# Antibody Fv design against a Lactobacillales restriction endonuclease subunit S

The starting antibody Fv covered a surface made of several loops and a helix near the C-terminus of its target, restriction endonuclease subunit S from Lactobacillales (possibly a single domain of it). All structures and effects on binding were computed and remain untested by experiment.

Target sequence: MNSSVSSYYEKSGKMAHKIDVPHDDLPANWKWSRLSQLGILIRGSGIKKNETTAEGIGCVRYGELYTTYDYFFTSTKSFTTRKVAEKSKEIATSDILMTLTGENKEDIGKATVYLGEEKIVMGGDLTKLTGHNMNPVFLSLLLNSPQIISQKSSVATGNIIVHISNDKLGKMLVPVPPLPEQAKIVTQVEGLNLQISQLPE

Starting design: VH: DVQLQQSGAELVRPGASVKLSCKASGYSSLLLYIHWVKQTPVHGLEWIGAININSGKTAYSQKFKGKATKTADKSSSTAYMELRSLTSEDSAVYYCTIAFGWNQPLLYWGQGTLVTVSS VL: DIVMTQSPKSMSMSVGERVTLSCKASENIGNKLSWYQQKPEQSPKLLIYGVSNRNTGVPDRFTGSGSATDFTLTLSSVQAEDLADYYCGQHVKLPLTFGAGTKLELK

Predicted complex (target, then binder):
Amino acid sequence: MNSSVSSYYEKSGKMAHKIDVPHDDLPANWKWSRLSQLGILIRGSGIKKNETTAEGIGCVRYGELYTTYDYFFTSTKSFTTRKVAEKSKEIATSDILMTLTGENKEDIGKATVYLGEEKIVMGGDLTKLTGHNMNPVFLSLLLNSPQIISQKSSVATGNIIVHISNDKLGKMLVPVPPLPEQAKIVTQVEGLNLQISQLPE
Amino acid sequence: DVQLQQSGAELVRPGASVKLSCKASGYSSLLLYIHWVKQTPVHGLEWIGAININSGKTAYSQKFKGKATKTADKSSSTAYMELRSLTSEDSAVYYCTIAFGWNQPLLYWGQGTLVTVSS
Amino acid sequence: DIVMTQSPKSMSMSVGERVTLSCKASENIGNKLSWYQQKPEQSPKLLIYGVSNRNTGVPDRFTGSGSATDFTLTLSSVQAEDLADYYCGQHVKLPLTFGAGTKLELK
């Protein structure tokens, strides 16, 4: 009955990062919502590779969402100076990042959530969804689900270099469960990840 | 589902310390904040502080710095709050509550722990 | 610190009456406003979050509205089980702060 939203995951080398959500008829108390109704999308400002440092204020550059972070991260791989950070957009705990640029339509708009507590900043070709009142891990998993990837792919533009805009991301329809169901789904995914980490390989 | 179980009522003397506990069950997350809230008739609901169970990082309301110390045991999903140098003004009901981020709604609340400071 | 101001402090109502509770923030808090219900000898419970979203199990007669600094909680038809203290709280910035509450009594 309640497994109309099942935990579906695809191993990406470390842990599960995708869930399968309803496509058509929603369970009771679920609602369709536009992404722009759940929070505010804010595009980052460029941080050049030569502006990164070995230490300093943590920063996120868009390529790192494809190579370094899964559906969440708690600390950054890249850092920058205070001077660069002061002109950059801040990322707060629970903000969802998505790429605006990529190399294929299947990966465009890849999402991850910042779960750390330090001040960090974001580079260009990224957007953040901030000000939401949802379970942030659930929202990250939702935005990486096959249903949402299909929406991103269908509206992305370009051939060799692929782009998607805040406007197009904001118009996406996402299925939103009540807060307790969001927590239940997250617990199920994290339970599966624990089981996967204990398998012999 | 998600439940918060708080330790039992405390009757203590002025000057003593008390350590309250709050055990979370039915939820496991990379981001689990336990908030502590004091309730009195005079001041209503007052936020004391929060702790991230997984990282151990804390935040305190300025009013409660030096009065309250928060710790956590990640393996048991239990948060603790020690109140020290107790006075009659510390007599209150103390709640723990869960949010899925410091800036998210306080979704689940414990049953509360009554602390009575009496000479 | 963000000051949350609730009014009235209390009100007595008959079953079936419409009730409106006010909550004002000392600065813009966006949509980071929640309402909590506390019945006698119980802990607070999340009633409304994000200004207008009802938590699971909250009856349709509860409606939240407002923006920026001015928020309201409306009961379209008060029932006996709605007798409680109602608190608003902001979670946009630390320290988290609450209003002083509105006590709803049956008369």
């Amino acid at each position: 009955m309640n497994s109309s939203v099942s935990s579906y995951y695809e191993k990406s080398g470390k842990m599960a990062h995708k869930i399968d959500v309803p496509h058509d008829d929603l369970p009771a108390n679920w609602k369709w919502s536009r992404l722009s109704q759940l929070g505010i999308l804010i595009r980052g400002s460029g941080i050049k590779k030569n502006e990164t440092t070995a230490e300093g204020i943590g920063c996120v550059r868009y390529g790192e969402l494809y190579t370094t972070y899964d559906y969440f991260f708690t600390s950054t791989k890249s850092f920058t100076t205070r001077k660069v950070a002061e002109k950059s957009k801040e990322i707060a705990t629970s903000d969802i990042l998505m790429t605006l640029t990529g190399e294929n339509k299947e990966d465009i708009g890849k999402a991850t959530v910042y779960l750390g507590e330090e001040k960090i900043v974001m580079g260009g070709d990224l957007t953040k969804l901030t000000g939401h009142n949802m379970n942030p891990v659930f929202l990250s998993l939702l935005l990486n689900s096959p249903q949402i990837i299909s929406q991103k792919s269908s509206v992305a533009t370009g051939n060799i270099i692929v782009h998607i805009s805040n406007d197009k991301l904001g118009k996406m329809l996402v299925p939103v469960p009540p807060l307790p169901e969001q927590a239940k789904i997250v617990t199920q995914v994290e339970g599966l990840n624990l089981q996967i980490s204990q398998l012999p390989e | 589902d998600v439940q918060l179980q708080q330790s039992g009522a405390e009757l203590v003397r002025p000057g003593a310390s008390v350590k309250l506990s709050c055990k979370a069950s039915g939820y496991s997350s990379l981001l689990l904040y336990i908030h502590w809230v004091k309730q009195t008739p005079v001041h209503g609901l007052e936020w004391i502080g929060a702790i991230n169970i997984n990282s151990g990082k804390t935040a305190y309301s300025q009013k409660f710095k030096g009065k309250a110390t928060k710790t956590a045991d990640k393996s048991s999903s239990t948060a603790y709050m020690e109140l020290r140098s107790l006075t009659s003004e510390d007599s209150a009901v103390y709640y723990c509550t869960i949010a899925f981020g410091w800036n998210q709604p306080l979704l689940y609340w414990g049953q509360g722990t009554l602390v009575t400071v009496s000479s | 610190d963000i000051v949350m101001t609730q009014s009235p402090k209390s009100m007595s109502m008959s079953v079936g009456e419409r009730v409106t509770l006010s909550c004002k923030a000392s600065e813009n808090i966006g949509n980071k406003l929640s309402w909590y219900q506390q019945k006698p000898e119980q802990s607070p419970k999340l009633l409304i979050y994000g200004v207008s979203n009802r938590n699971t199990g909250v009856p349709d007669r509860f409606t939240g509205s407002g923006s920026a600094t001015d928020f309201t909680l409306t009961l379209s038809s008060v029932q006996a089980e709605d007798l409680a203290d109602y608190y608003c709280g902001q979670h946009v910035k630390l320290p988290l702060t609450f209003g002083a509450g509105t006590k709803l009594e049956l008369k």

HC and LC denote the binder's heavy and light chains, each numbered sequentially. Every candidate was built on the incumbent, the best design up to that point.

## 1. HC F100G

HC F100G worsened predicted binding. In CDR-H3, the phenylalanine had packed against target N135 and A183, whereas glycine, with no side chain, made no steady contact. HC Q104 and P105 also lost their packing on target N133, and HC Y27 its hydrogen bond to target N135. New CDR-H1 contacts apparently could not compensate.

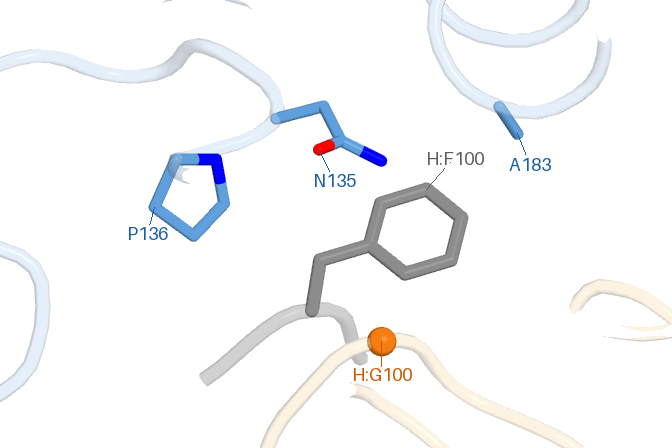
HC F100G near target N135, P136 and A183, with the old side chain in gray, the new in orange and target residues in blue. Throughout, dashed lines are the polar contacts of just the one model drawn; the discussion ignores those that don't recur across predictions.

## 2. LC Y49R

The predicted effect of LC Y49R was strongly detrimental. This framework tyrosine had rested on target L179. Arginine's charged tip is a poor partner for leucine, but the complex could not be modeled confidently, so that explanation was tentative.

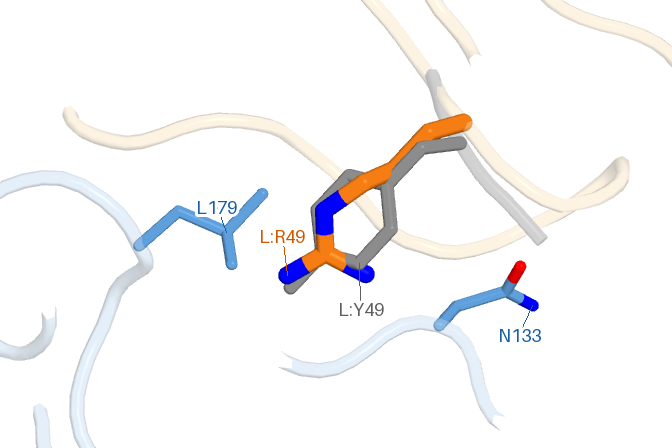
LC Y49R with target N133 and L179.

## 3. HC Y27K+F100L

With HC Y27K+F100L, the computed outcome was a steep decline. In CDR-H1, Y27 had hydrogen-bonded to target N135 and packed on A183, while lysine only grazed T187. Leucine at HC 100 kept target N135 but exchanged A183 for P136. Both lost aromatic rings may have mattered, though neither replacement was tested alone.

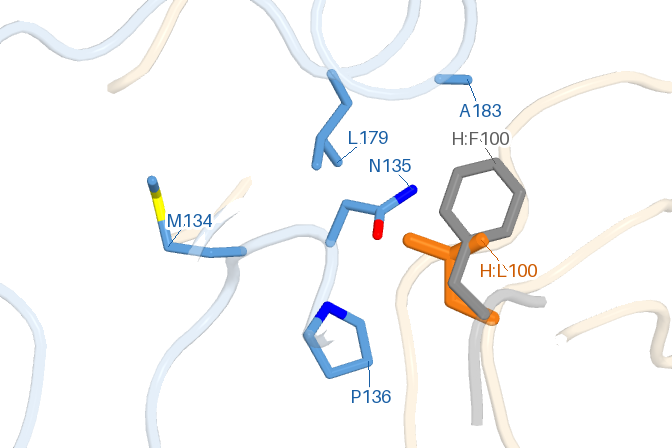
HC F100L with target M134, N135, P136, L179 and A183.

## 4. LC N55K

Compared with the incumbent, LC N55K showed a large loss of predicted affinity. The CDR-L2 asparagine had only brushed target P180, and no reliable placement emerged with lysine. So light a contact did not explain the loss.

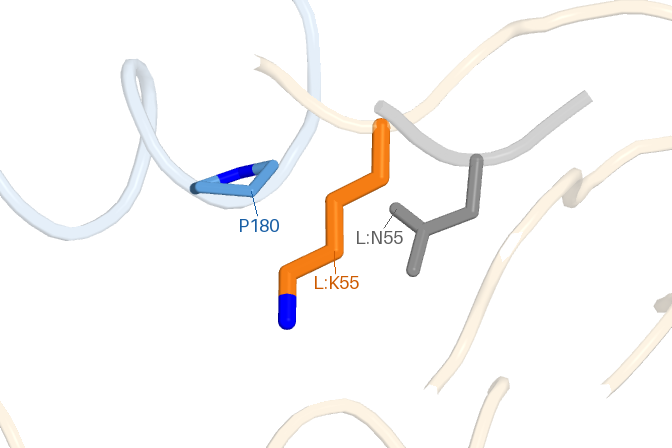
LC N55K with target P180.

## 5. HC S55T

HC S55T was predicted to be neutral. At this CDR-H2 position, serine and the slightly bulkier threonine both just reached target E117. A backbone hydrogen bond from HC S29 to target E190 disappeared without evident cost, and the incumbent stayed.

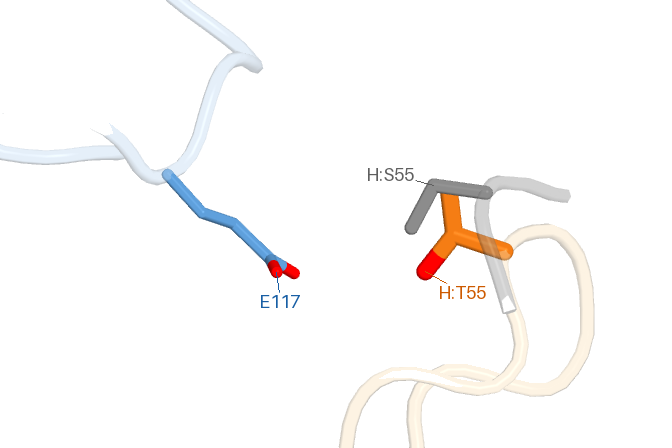
HC S55T with target E117.

## 6. HC S28T+F100L

With HC S28T+F100L, the complex was expected to form less readily. In CDR-H1, S28 had made a backbone hydrogen bond to target T187, whereas threonine only skimmed T187 and E190. Leucine at HC 100 again traded target A183 for P136, and HC Y27 lost its hold on target N135 and A183. Every candidate lacking F100 had fared worse, suggesting that its ring mattered, although leucine's own effect was never isolated.

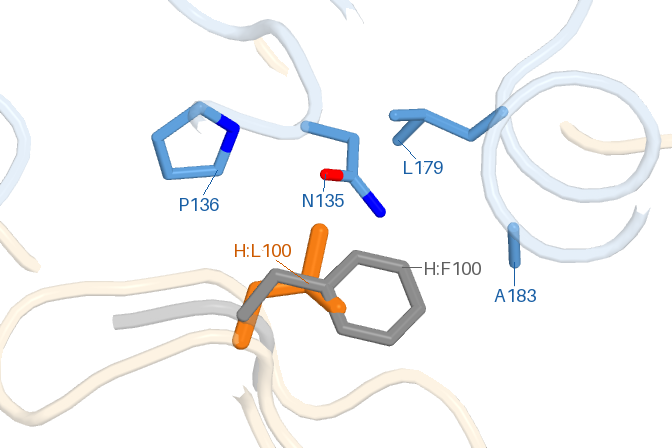
HC F100L with target N135, P136, L179 and A183.

## 7. HC Y33D

HC Y33D sharply worsened predicted binding. The CDR-H1 tyrosine had hydrogen-bonded to target E117. Aspartate is shorter and shares glutamate's negative charge, so repulsion was plausible, but the resulting model was too uncertain to confirm it.

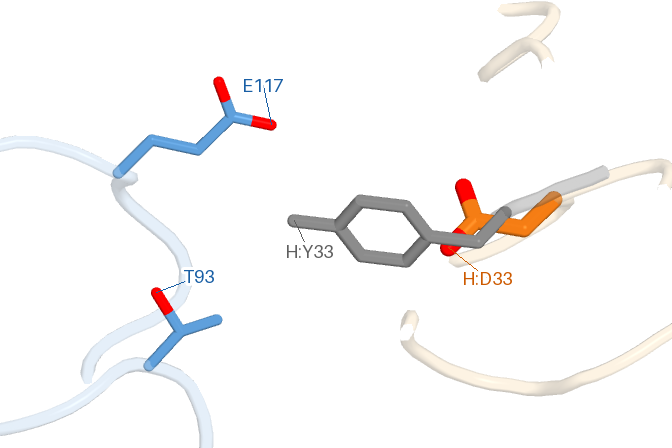
HC Y33D with target T93 and E117.

## 8. HC L32Y

The predicted effect of HC L32Y was favorable. Neither leucine nor tyrosine at this CDR-H1 position touched the target steadily. Elsewhere, HC L30 gained packing on target E190, HC F100 reached target L179, and HC K57 hydrogen-bonded to the backbone of target E117. The ring may have helped indirectly by positioning nearby loops. This candidate became the incumbent.

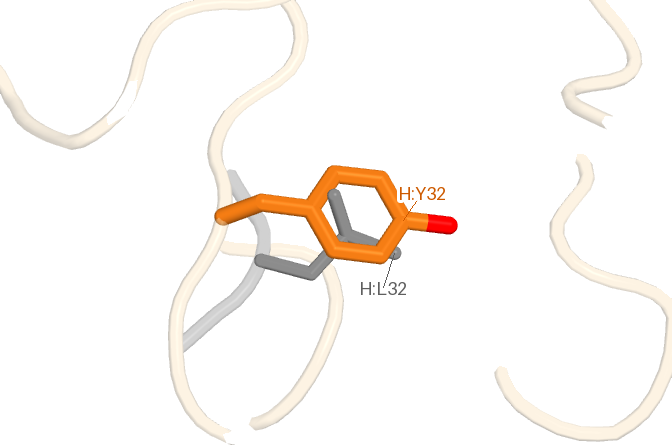
HC L32Y, with no target residue close enough to be drawn.

## 9. LC G30I+N53Y

For LC G30I+N53Y, the computed outcome was an improvement. Neither original residue had made steady contact. In CDR-L1, isoleucine now packed on target I40. In CDR-L2, tyrosine lay against target K31 and V176 and hydrogen-bonded to S33. HC K57 also formed a salt bridge with target E117.

The larger side chains probably helped by covering unused strand surface, though their contributions could not be separated. Both were carried forward.

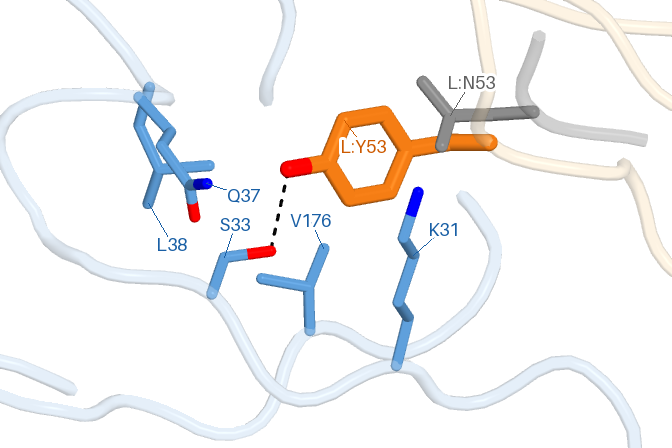
LC N53Y with target K31, S33, Q37, L38 and V176.

## 10. HC L31V

Against the updated incumbent, HC L31V showed a gain in predicted affinity. The CDR-H1 leucine had packed on target L115, N135, P136 and V137, and valine kept all but N135. Neighboring HC L30 now reached target V137, and LC K32 hydrogen-bonded to the backbone of target G131. The shorter side chain may have let the loop settle better into this hydrophobic patch. It was retained.

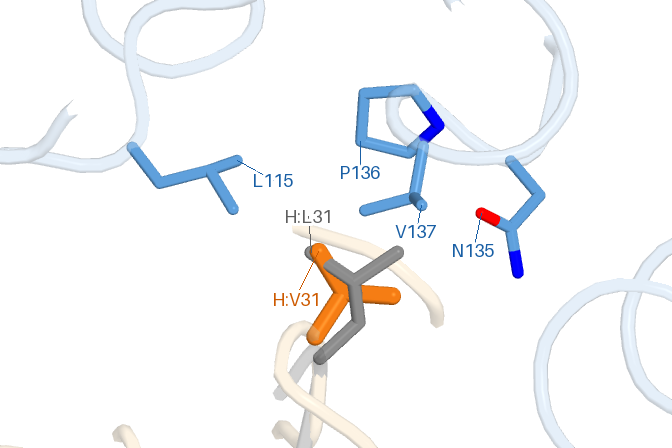
HC L31V with target L115, N135, P136 and V137.

## 11. LC R54H

LC R54H was predicted to be neutral for binding. The CDR-L2 arginine had packed on target N29, while histidine made only glancing contact with N29 and P178. LC N55 also lost its backbone hydrogen bond to target N29, suggesting that these contacts contributed little. The incumbent was kept.

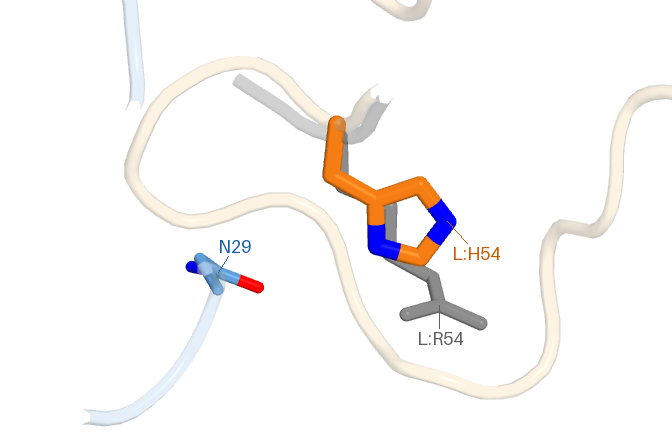
LC R54H with target N29.

## 12. HC L107Y

With HC L107Y, the complex was expected to form about as readily as before. Both side chains packed from CDR-H3 onto target L179 and P180, so either nonpolar surface seemed adequate. LC L46 gained contact with target L179, while LC T56 lost a hydrogen bond to target E181. The replacement was not adopted.

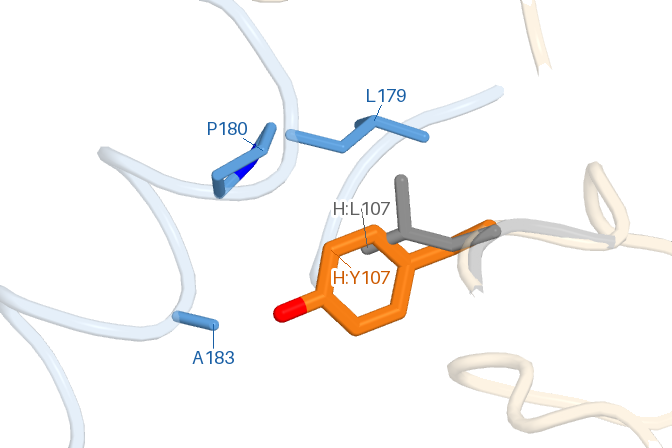
HC L107Y with target L179, P180 and A183.

## 13. LC R54K

Predicted binding held steady with LC R54K. Lysine, also long and positively charged, packed on target N29 as arginine had. LC Y53 added packing on target S33, but the incumbent remained.

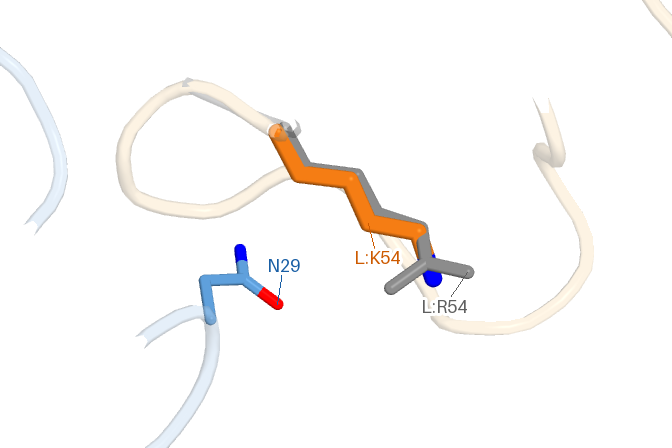
LC R54K with target N29.

## 14. LC R54T

The predicted effect of LC R54T was neutral. Threonine hydrogen-bonded to target N29 in place of arginine's packing. LC G57 gained a backbone hydrogen bond to the same residue, while bonds from HC W102 to target E117 and LC T56 to target E181 disappeared. Position 54 apparently needed neither length nor charge, and the incumbent stood.

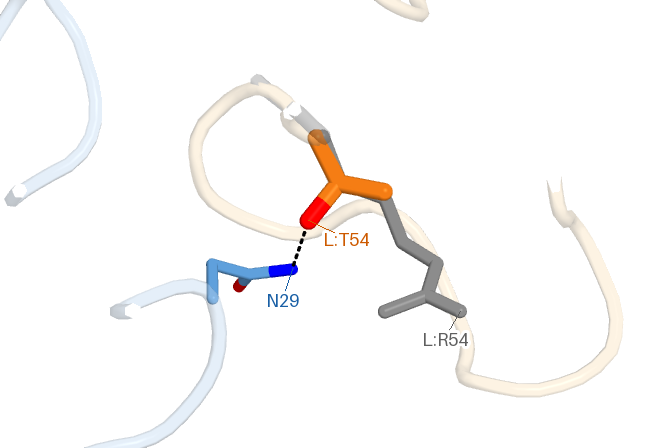
LC R54T with target N29.

## 15. HC W102N

For HC W102N, the computed outcome was a large decline. The CDR-H3 tryptophan had both packed on and hydrogen-bonded to target E117, whereas asparagine merely grazed T93 and S94. HC L30 and V31 also lost packing on target V137 and P136, respectively. Since the previous candidate had tolerated losing the hydrogen bond, the ring's bulk was probably the greater loss.

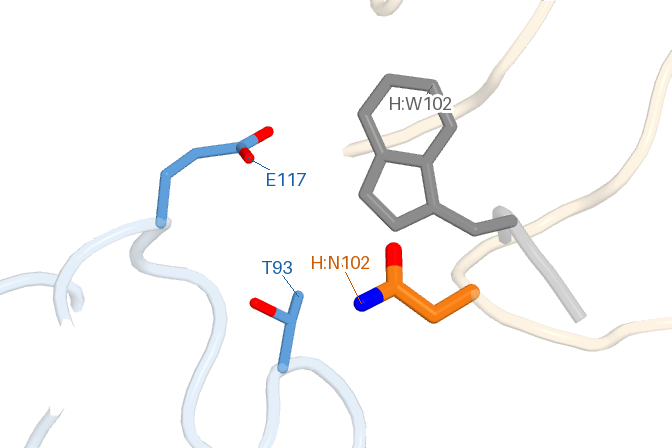
HC W102N with target T93 and E117.

## The final design

The best design was candidate 10, carrying HC L31V+L32Y and LC G30I+N53Y. Its predicted binding was far better than at the start, and its interface was modeled with confidence.

Final sequence: VH: DVQLQQSGAELVRPGASVKLSCKASGYSSLVYYIHWVKQTPVHGLEWIGAININSGKTAYSQKFKGKATKTADKSSSTAYMELRSLTSEDSAVYYCTIAFGWNQPLLYWGQGTLVTVSS VL: DIVMTQSPKSMSMSVGERVTLSCKASENIINKLSWYQQKPEQSPKLLIYGVSYRNTGVPDRFTGSGSATDFTLTLSSVQAEDLADYYCGQHVKLPLTFGAGTKLELK

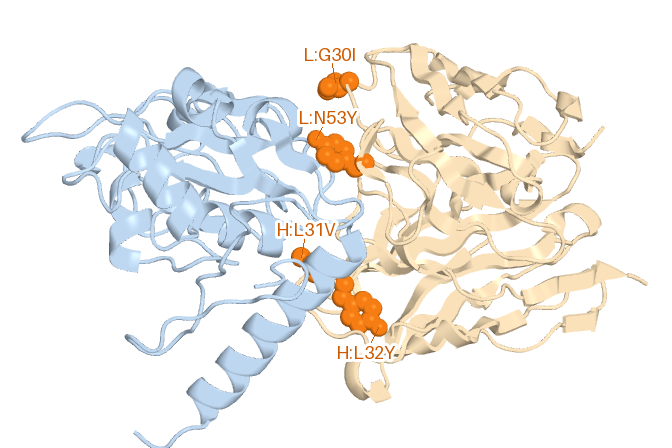
The final complex, with the target in pale blue, the binder in pale orange and side chains that differ from the start as orange spheres.

## What the predictions favored

The target's hydrophobic patch around L115, P136 and V137 suited aliphatic side chains at HC 30 and 31, with valine preferred to leucine at 31. Behind them, tyrosine was favored at HC 32. Target N135, L179, P180 and A183 suited nonpolar cover from HC F100, LC Y49 and either leucine or tyrosine at HC 107.

Target E117 drew hydrogen-bond donors and positive charge from HC N52, K57 and W102, while the target's G131–M134 loop took hydrogen bonds from HC Q104, LC N31 and LC K32. The pairing of LC I30 and Y53 was favored for extending onto the strands. LC 54 accepted varied polar residues, and HC 55 either serine or threonine.

The predictions argued against shrinking HC F100 or W102 and, with less structural certainty, against aspartate at HC 33, arginine at LC 49 and lysine at LC 55.